# Reshaping a nanobody against an Lrp/AsnC family regulator

The target was an Lrp/AsnC family transcriptional regulator from the Stenosarchaea group: MTVAYVLCVVSSGTEKETLDKLSQYDGVTDSFIVYGEYDIVLKIEVDSTDELRKFMTDVVRNIPAIERTTTLITI

The starting binder was a 118-residue nanobody: QVQLVEYGGGSVQAGGYLRLSCVASGSDFPFVSMGWYRQAPGKERELVASITFFGTTDYADSVKGRFTISRDNAKNTVYLQMNSLKPEDTAVYYCAAAVHKHEDYLYWGQGTQVTVSS

This is the structural model for those sequences.
């Protein structure tokens, strides 16, 4: 079990659409639009860091509205 | 413009095996879930197996332990390994894919015939 938080900066006005798309994946157990340096916070619960990496490469990085991300993996 | 194409159907004797694959095209993102359904003549289409992006699986009781679903998210491809086939497994097998986490499958393949003879 890997628990991670992915913090996203997205293009202005795309927050709801981006959050709605990301929340469709069952490993995304919580998602929030936030104010501050980041626009979206995802809580991700998956079996391994390899599954997290696949989510980042296959889903997150294919969303043009996402400008950058920071990933925090819990210990 | 999303298309699902099934491969690997055919005829086999009881106790045999087949491996189905379904290749999706026309989607920019991996599907939230993919699965296999089957329909025998005169019966309703039933779920055989499903798998989510993160690999959570579900199987019909009648195939559990004999069939294995897997997927390749990068290729939007789902596989069904069917072992220990029985005549009651005879059906048209359909690939299905969903973009939403609720169980509405929006995309379906044309189906591939699987025939298991005694």
């Amino acid at each position: 079990m890997t628990v991670a938080y992915v913090l996203c900066v997205v293009s202005s006005g795309t927050e709801k659409e981006t959050l709605d798309k990301l929340s469709q994946y069952d490993g995304v157990t919580d998602s929030f639009i936030v104010y501050g340096e980041y626009d979206i916070v995802l809580k991700i619960e998956v079996d391994s860091t390899d599954e997290l990496r696949k989510f980042m490469t296959d889903v997150v990085r294919n969303i043009p509205a996402i400008e950058r991300t920071t990933t925090l993996i819990t210990i | 413009q999303v298309q699902l194409v099934e491969y690997g159907g055919g005829s086999v004797q009881a106790g045999g095996y087949l491996r189905l694959s379904c290749v999706a095209s026309g989607s920019d993102f991996p599907f939230v879930s993919m699965g296999w359904y089957r329909q025998a003549p005169g019966k309703e289409r039933e779920l055989v197996a499903s798998i989510t992006f993160f690999g959570t699986t579900d199987y019909a009781d009648s195939v559990k332990g004999r069939f294995t679903i897997s997927r390749d998210n990068a290729k939007n491809t789902v596989y069904l390994q069917m072992n220990s086939l029985k005549p009651e497994d005879t059906a048209v097998y359909y690939c299905a894919a969903a973009v939403h986490k609720h169980e509405d499958y929006l995309y379906w393949g044309q189906g591939t015939q699987v025939t298991v003879s005694s």

The site centred on the target's Y25–D26–G27 loop, flanked by strand residue V46 and helical residues including K21, Q24, F55, D58, V59 and N62. The nanobody, numbered sequentially here, approached mainly through CDR1 and CDR2, with CDR3 reaching target Q24. All structures and binding outcomes below were computed predictions, and none was measured.

## Design 1: T52D

T52D, in CDR2, was predicted to bind more weakly than the starting nanobody. The threonine had rested against target D26 and hydrogen-bonded to it, whereas the mutant could not be placed reliably. Repulsion between neighbouring carboxylates was a likely cause.

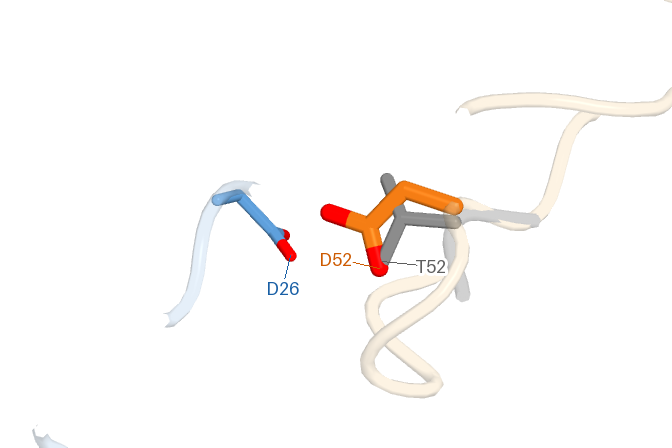
T52D overlaid on the earlier pose, with the old side chain gray, the new one orange and target D26 blue. Only one of the repeated predictions is pictured each time, with dashes for its possible hydrogen bonds; a bond that most other predictions lack is treated as absent in the text.

## Design 2: F54N

F54N was expected to be a far weaker binder than the start. This CDR2 phenylalanine had covered target Y25, D26, G27, V46, E51 and F55. Asparagine gave no dependable binding mode, probably because a small amide could not replace that broad nonpolar surface.

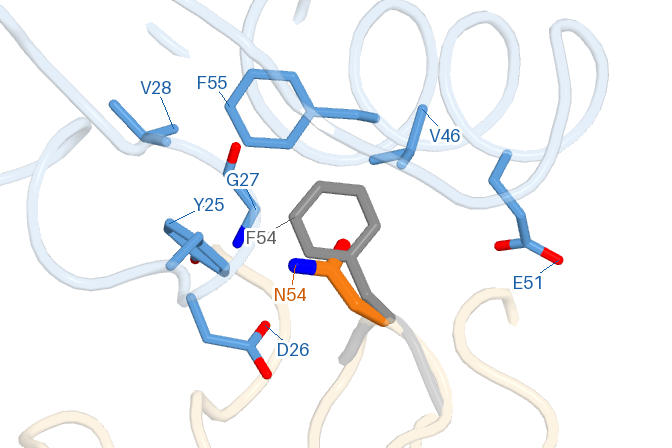
F54N on the earlier pose, among target Y25, D26, G27, V46, E51 and F55.

## Design 3: F53L

Next door, F53L was also predicted to bind much worse, leaving the start as the current lead. The ring had lain against target Y25, F55, D58 and V59. With leucine the docking became uncertain, suggesting that hydrophobicity without a flat aromatic face was insufficient.

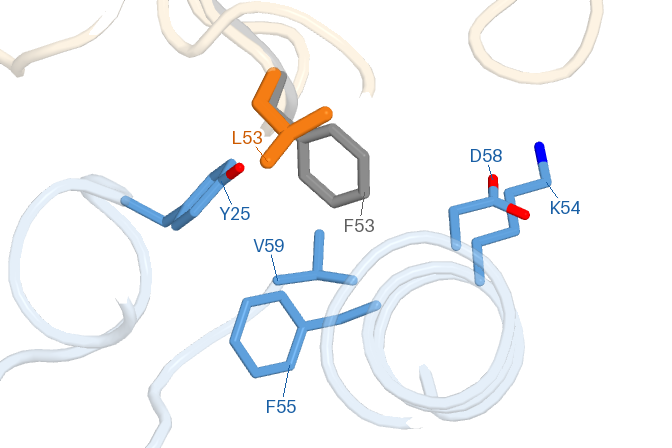
F53L on the earlier pose, beside target Y25, F55, D58 and V59.

## Design 4: H100T

H100T, in CDR3, was predicted to bind more tightly and became the current lead. Histidine had only grazed target Q24, while threonine packed against it. The compact, branched side chain may have fitted this edge of the site more easily.

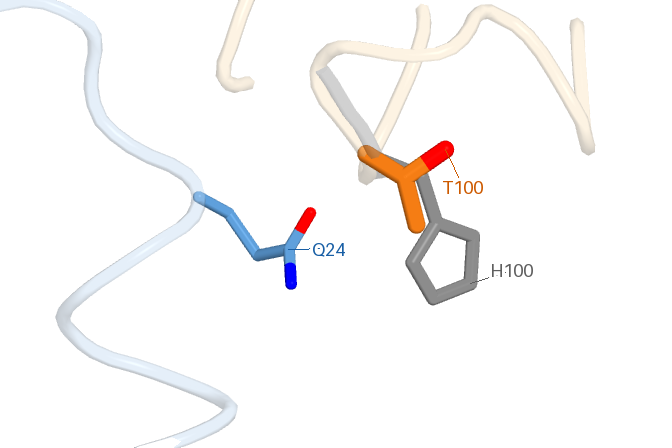
H100T beside target Q24.

## Design 5: F29I

F29I, in CDR1, was expected to be a stronger binder and was carried forward. Phenylalanine had contacted target K21, N62 and I63; isoleucine settled against V59 and N62. Perhaps the smaller hydrophobe sat more comfortably on that helical surface.

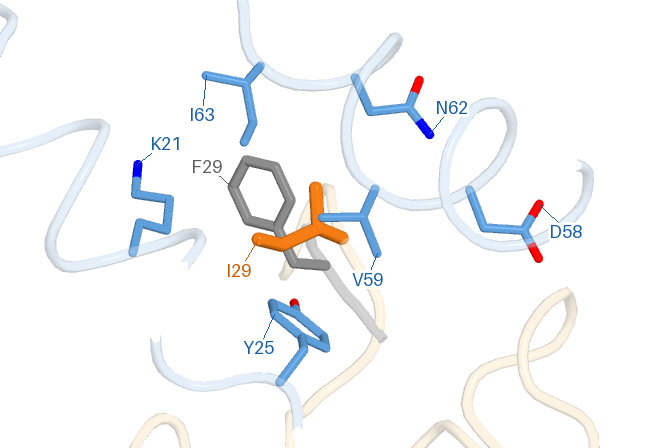
F29I near target K21, V59, N62 and I63.

## Design 6: I29L + P30E + F53M + T56K

I29L + P30E + F53M + T56K was predicted to bind far more weakly than the current lead, and yielded no convincing complex. The mutations removed the ring at 53, replaced a threonine hydrogen-bonded to target D26, and put an acid where proline had met target D58. Any of these, or the leucine, could have contributed.

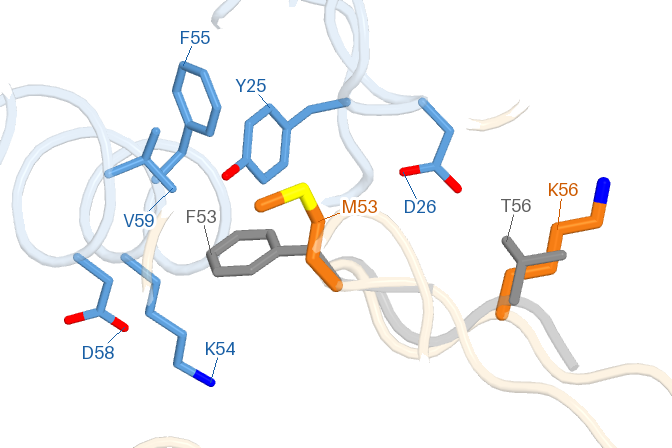
F53M and T56K on the earlier pose, with target Y25, D26, F55 and D58.

## Design 7: F53V

With F53V, predicted binding was much worse. Phenylalanine had spanned target Y25, K54, F55, D58 and V59, and the valine variant found no well-defined position. Like leucine, valine presumably lacked the reach and flat surface to lie against the target's aromatics.

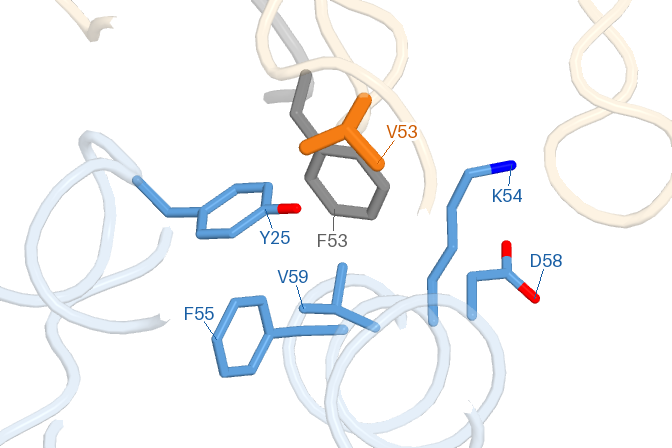
F53V among target Y25, K54, F55, D58 and V59.

## Design 8: V32P

V32P was predicted to bind better and joined H100T and F29I in the current lead. Both residues packed against target Q24 and Y25, so the contacts did not explain the gain. Proline restricts the backbone and may have held CDR1 in a suitable shape.

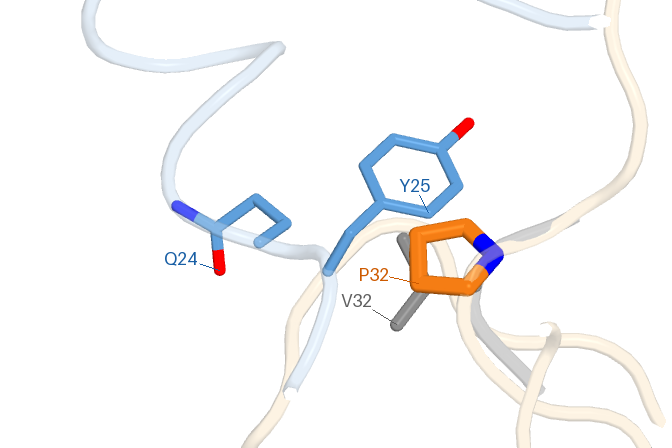
V32P against target Q24 and Y25.

## Design 9: F31L + T52I + F54L + K101Q

F31L + T52I + F54L + K101Q was expected to be a much weaker binder. Isoleucine could not keep threonine's hydrogen bond to target D26. Binder L54 gained a backbone hydrogen bond to D26 but left target G27, V46 and F55, and position 101 lost its backbone bond to target Q24. Position 31 still only brushed target Y25. The cost could not be assigned to one mutation.

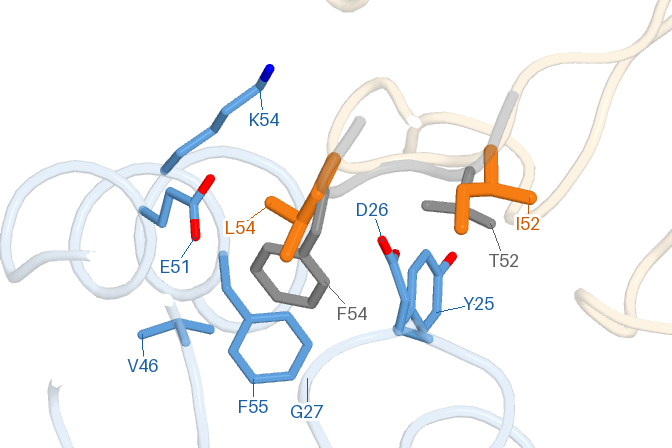
F54L and T52I near target D26, G27, V46, E51 and F55.

## Design 10: P32G

P32G was predicted to bind far worse. Proline had sat against target Q24 and Y25, while glycine left the complex poorly defined. Losing the side chain and loosening CDR1 probably removed support that both valine and proline had supplied.

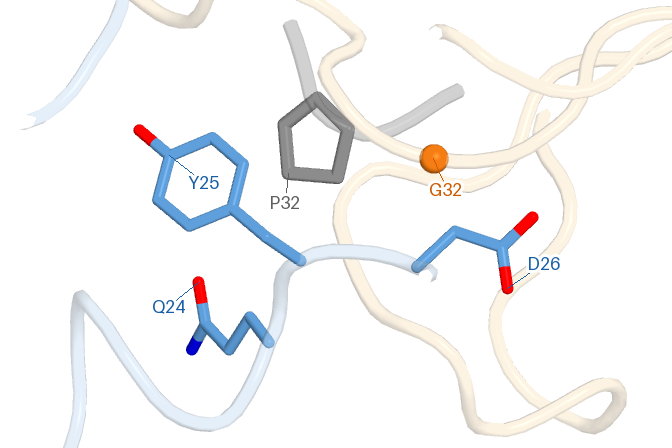
P32G beside target Q24, Y25 and D26.

## Design 11: D28T + F53Y + T100S + Y105D

D28T + F53Y + T100S + Y105D was predicted to bind more tightly, and all four mutations entered the current lead. Binder Y53 kept the packing against target Y25, F55 and D58, adding hydrogen bonds to D58 and the backbone of K54 and F55.

Position 28 remained marginal, S100 drew back from target Q24, position 105 made no lasting contact, and binder F54 lost touch with target E51. The tyrosine hydroxyl offered a plausible explanation, but F53Y was not tested alone.

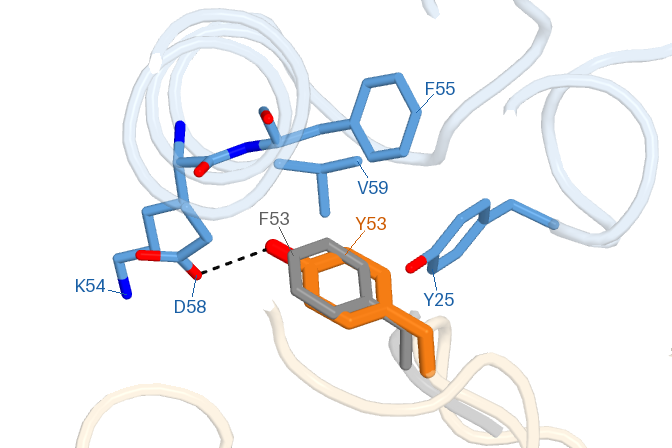
F53Y among target Y25, K54, F55, D58 and V59.

## Design 12: T56R

T56R, in CDR2, was predicted to bind about as well as the current lead and was not kept. A salt bridge to target D26 replaced threonine's hydrogen bond. The cost of desolvating and ordering a long arginine may have cancelled the added attraction.

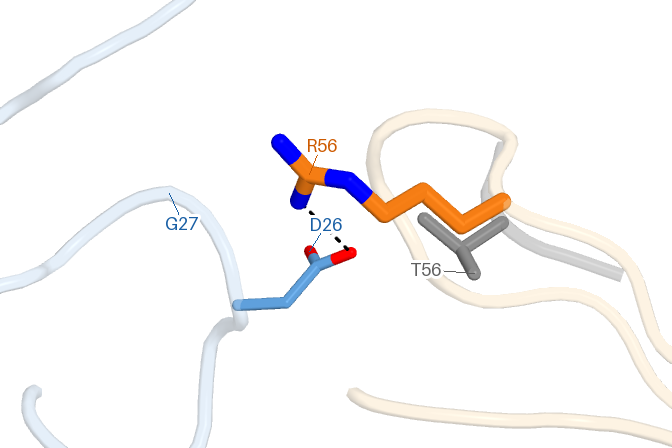
T56R beside target D26 and G27.

## Design 13: P32F

P32F was expected to be a far weaker binder. Phenylalanine still touched target Q24 and Y25, but binder Y53 lost its bonds to the backbone of target K54 and F55. Binder I29 also left target K21, which it had reached in the current lead. The bulky ring apparently shifted the wider interface.

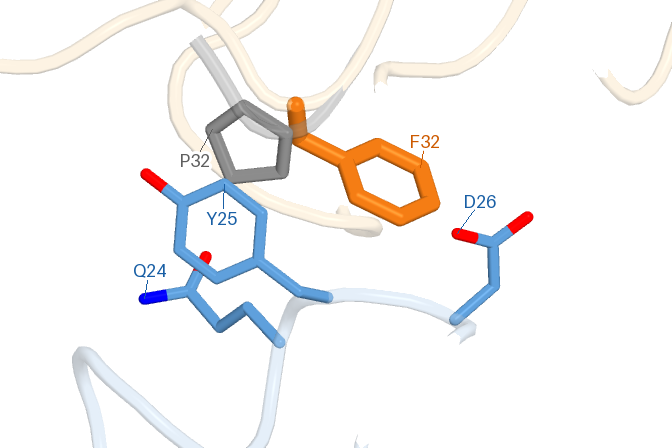
P32F near target Q24, Y25 and D26.

## Design 14: P30W

P30W, also in CDR1, was predicted to bind much more weakly. Tryptophan kept the backbone hydrogen bond to target Y25 and the contact with D58, even adding V59. However, binder I29 lost target K21 and N62, and binder Y53 lost its bond to the target's K54 backbone. Accommodating the indole seemed to displace its neighbours.

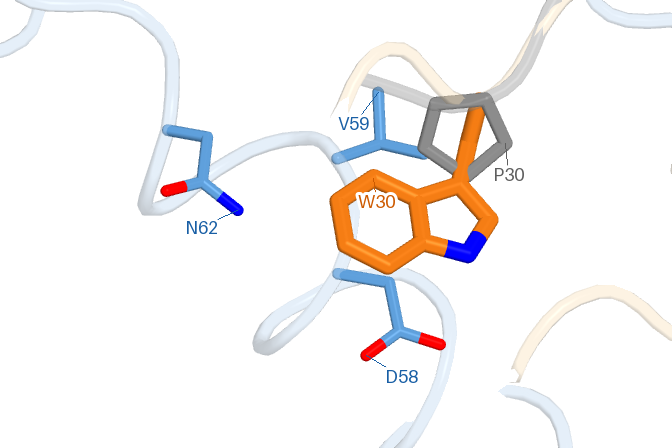
P30W beside target D58, V59 and N62.

## Design 15: T28I + Y53W + F54Y + K101V

T28I + Y53W + F54Y + K101V was predicted to bind far worse. Binder W53 still met target Y25 and F55 but made none of tyrosine's hydrogen bonds. Binder Y54 formed bonds to target D26 and D47 while leaving G27 and F55, and V101 lacked the backbone bond to target Q24. New packing, including binder I28 against target N62, evidently did not compensate, though the individual effects were inseparable.

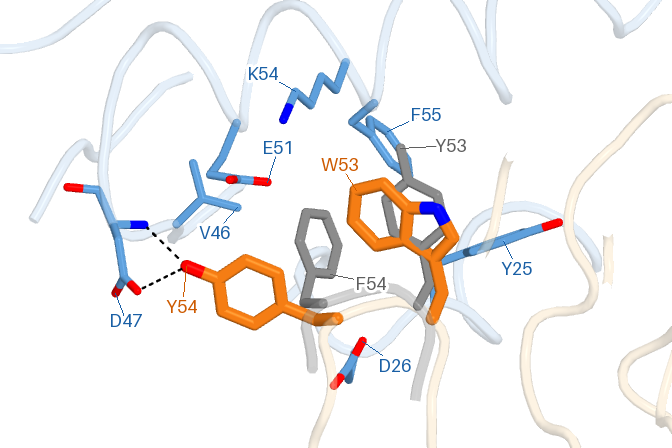
F54Y and Y53W with target Y25, D26, V46, D47 and F55.

## Design 16: T28I

T28I alone left predicted binding essentially unchanged and was not retained. Isoleucine packed against target N62, which threonine had only skimmed, while binder I29 lost target K21. This pointed to the other mutations as the source of design 15's decline, and suggested that the K21 contact was expendable.

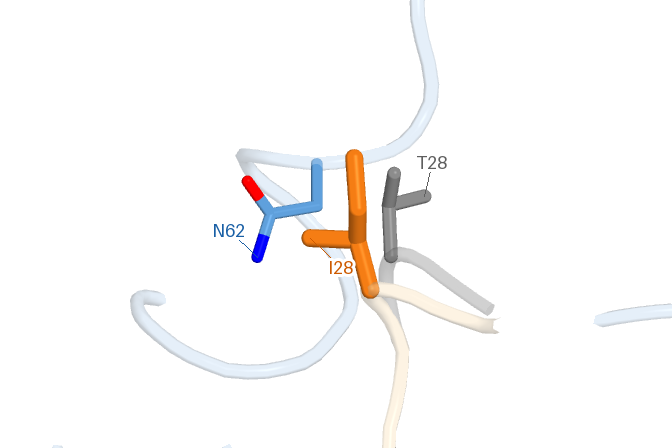
T28I beside target N62.

## Design 17: H102G

H102G, in CDR3, was expected to bind about equally well, so the current lead stood. Neither residue engaged the target consistently. Binder S100 gained packing against target Q24, with no evident benefit.

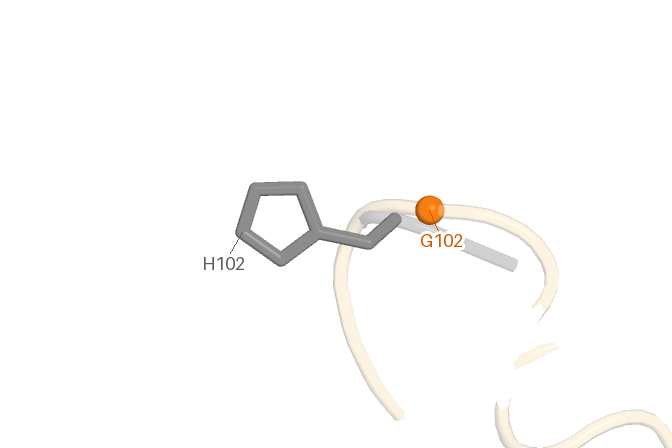
H102G, with no target residue close enough to draw.

## Design 18: Y53N

Y53N was predicted to bind far more weakly. Asparagine retained only the contact with target Y25, giving up the packing against F55 and D58 and all of tyrosine's hydrogen bonds. A polar group here seemed useful only with a ring to fill the space and carry it to the helix.

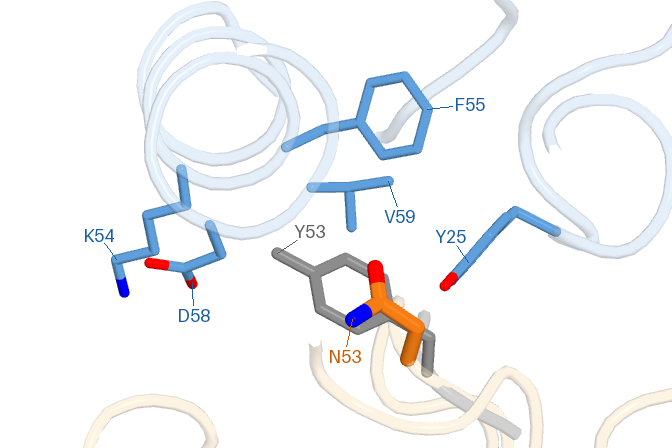
Y53N among target Y25, K54, F55, D58 and V59.

## Design 19: P30Y

P30Y was expected to be a much weaker binder. Its own contacts with target Y25 and D58 survived, but binder I29 lost target K21 and N62, and binder Y53 lost its bond to the target's F55 backbone. As with tryptophan, added bulk or the loss of proline's rigidity probably disturbed the surrounding fit.

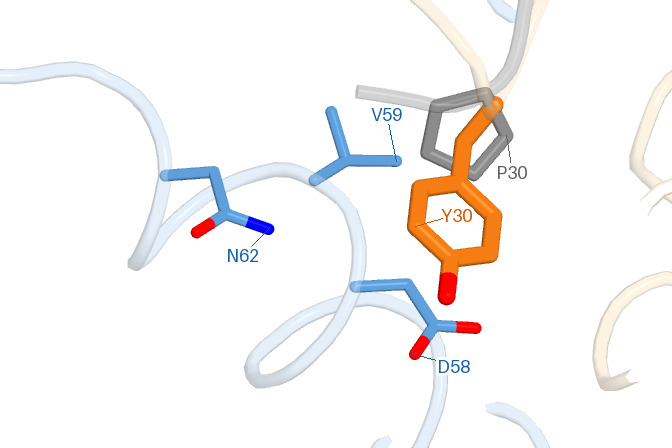
P30Y beside target D58, V59 and N62.

## What this target wants from a binder

Design 11 was the best overall and was predicted to bind far more tightly than the start, from which it differed by D28T + F29I + V32P + F53Y + H100S + Y105D.

Its sequence was: QVQLVEYGGGSVQAGGYLRLSCVASGSTIPFPSMGWYRQAPGKERELVASITYFGTTDYADSVKGRFTISRDNAKNTVYLQMNSLKPEDTAVYYCAAAVSKHEDDLYWGQGTQVTVSS

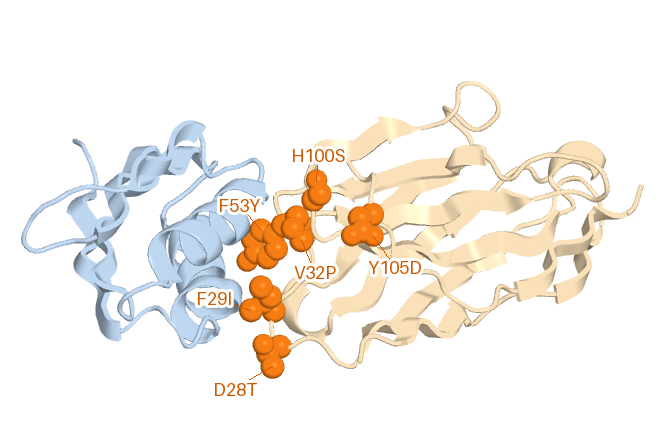
The final complex, with the target pale blue, the binder pale orange and side chains that differ from the start as orange spheres.

The predictions favored an aromatic pair in CDR2. Binder position 53 suited phenylalanine or tyrosine against target Y25 and F55, with tyrosine also hydrogen-bonding to the helix, while F54 covered the target's loop and V46. Binder T52 and T56 supplied hydrogen bonds to target D26, and arginine served about equally at 56.

In CDR1, the models preferred compact residues: isoleucine at 29 against target V59 and N62, and prolines at 30 and 32 beside target Y25. CDR3 held target Q24 through K101's backbone hydrogen bond and packing, while binder positions 28 and 102 tolerated change.

The predictions argued against aliphatic or short polar residues at 53, a small amide at 54, an acid at 52, large rings at 30 or 32, and glycine at 32. A mutation that preserved its own contacts could still be predicted to bind far worse when contacts elsewhere gave way.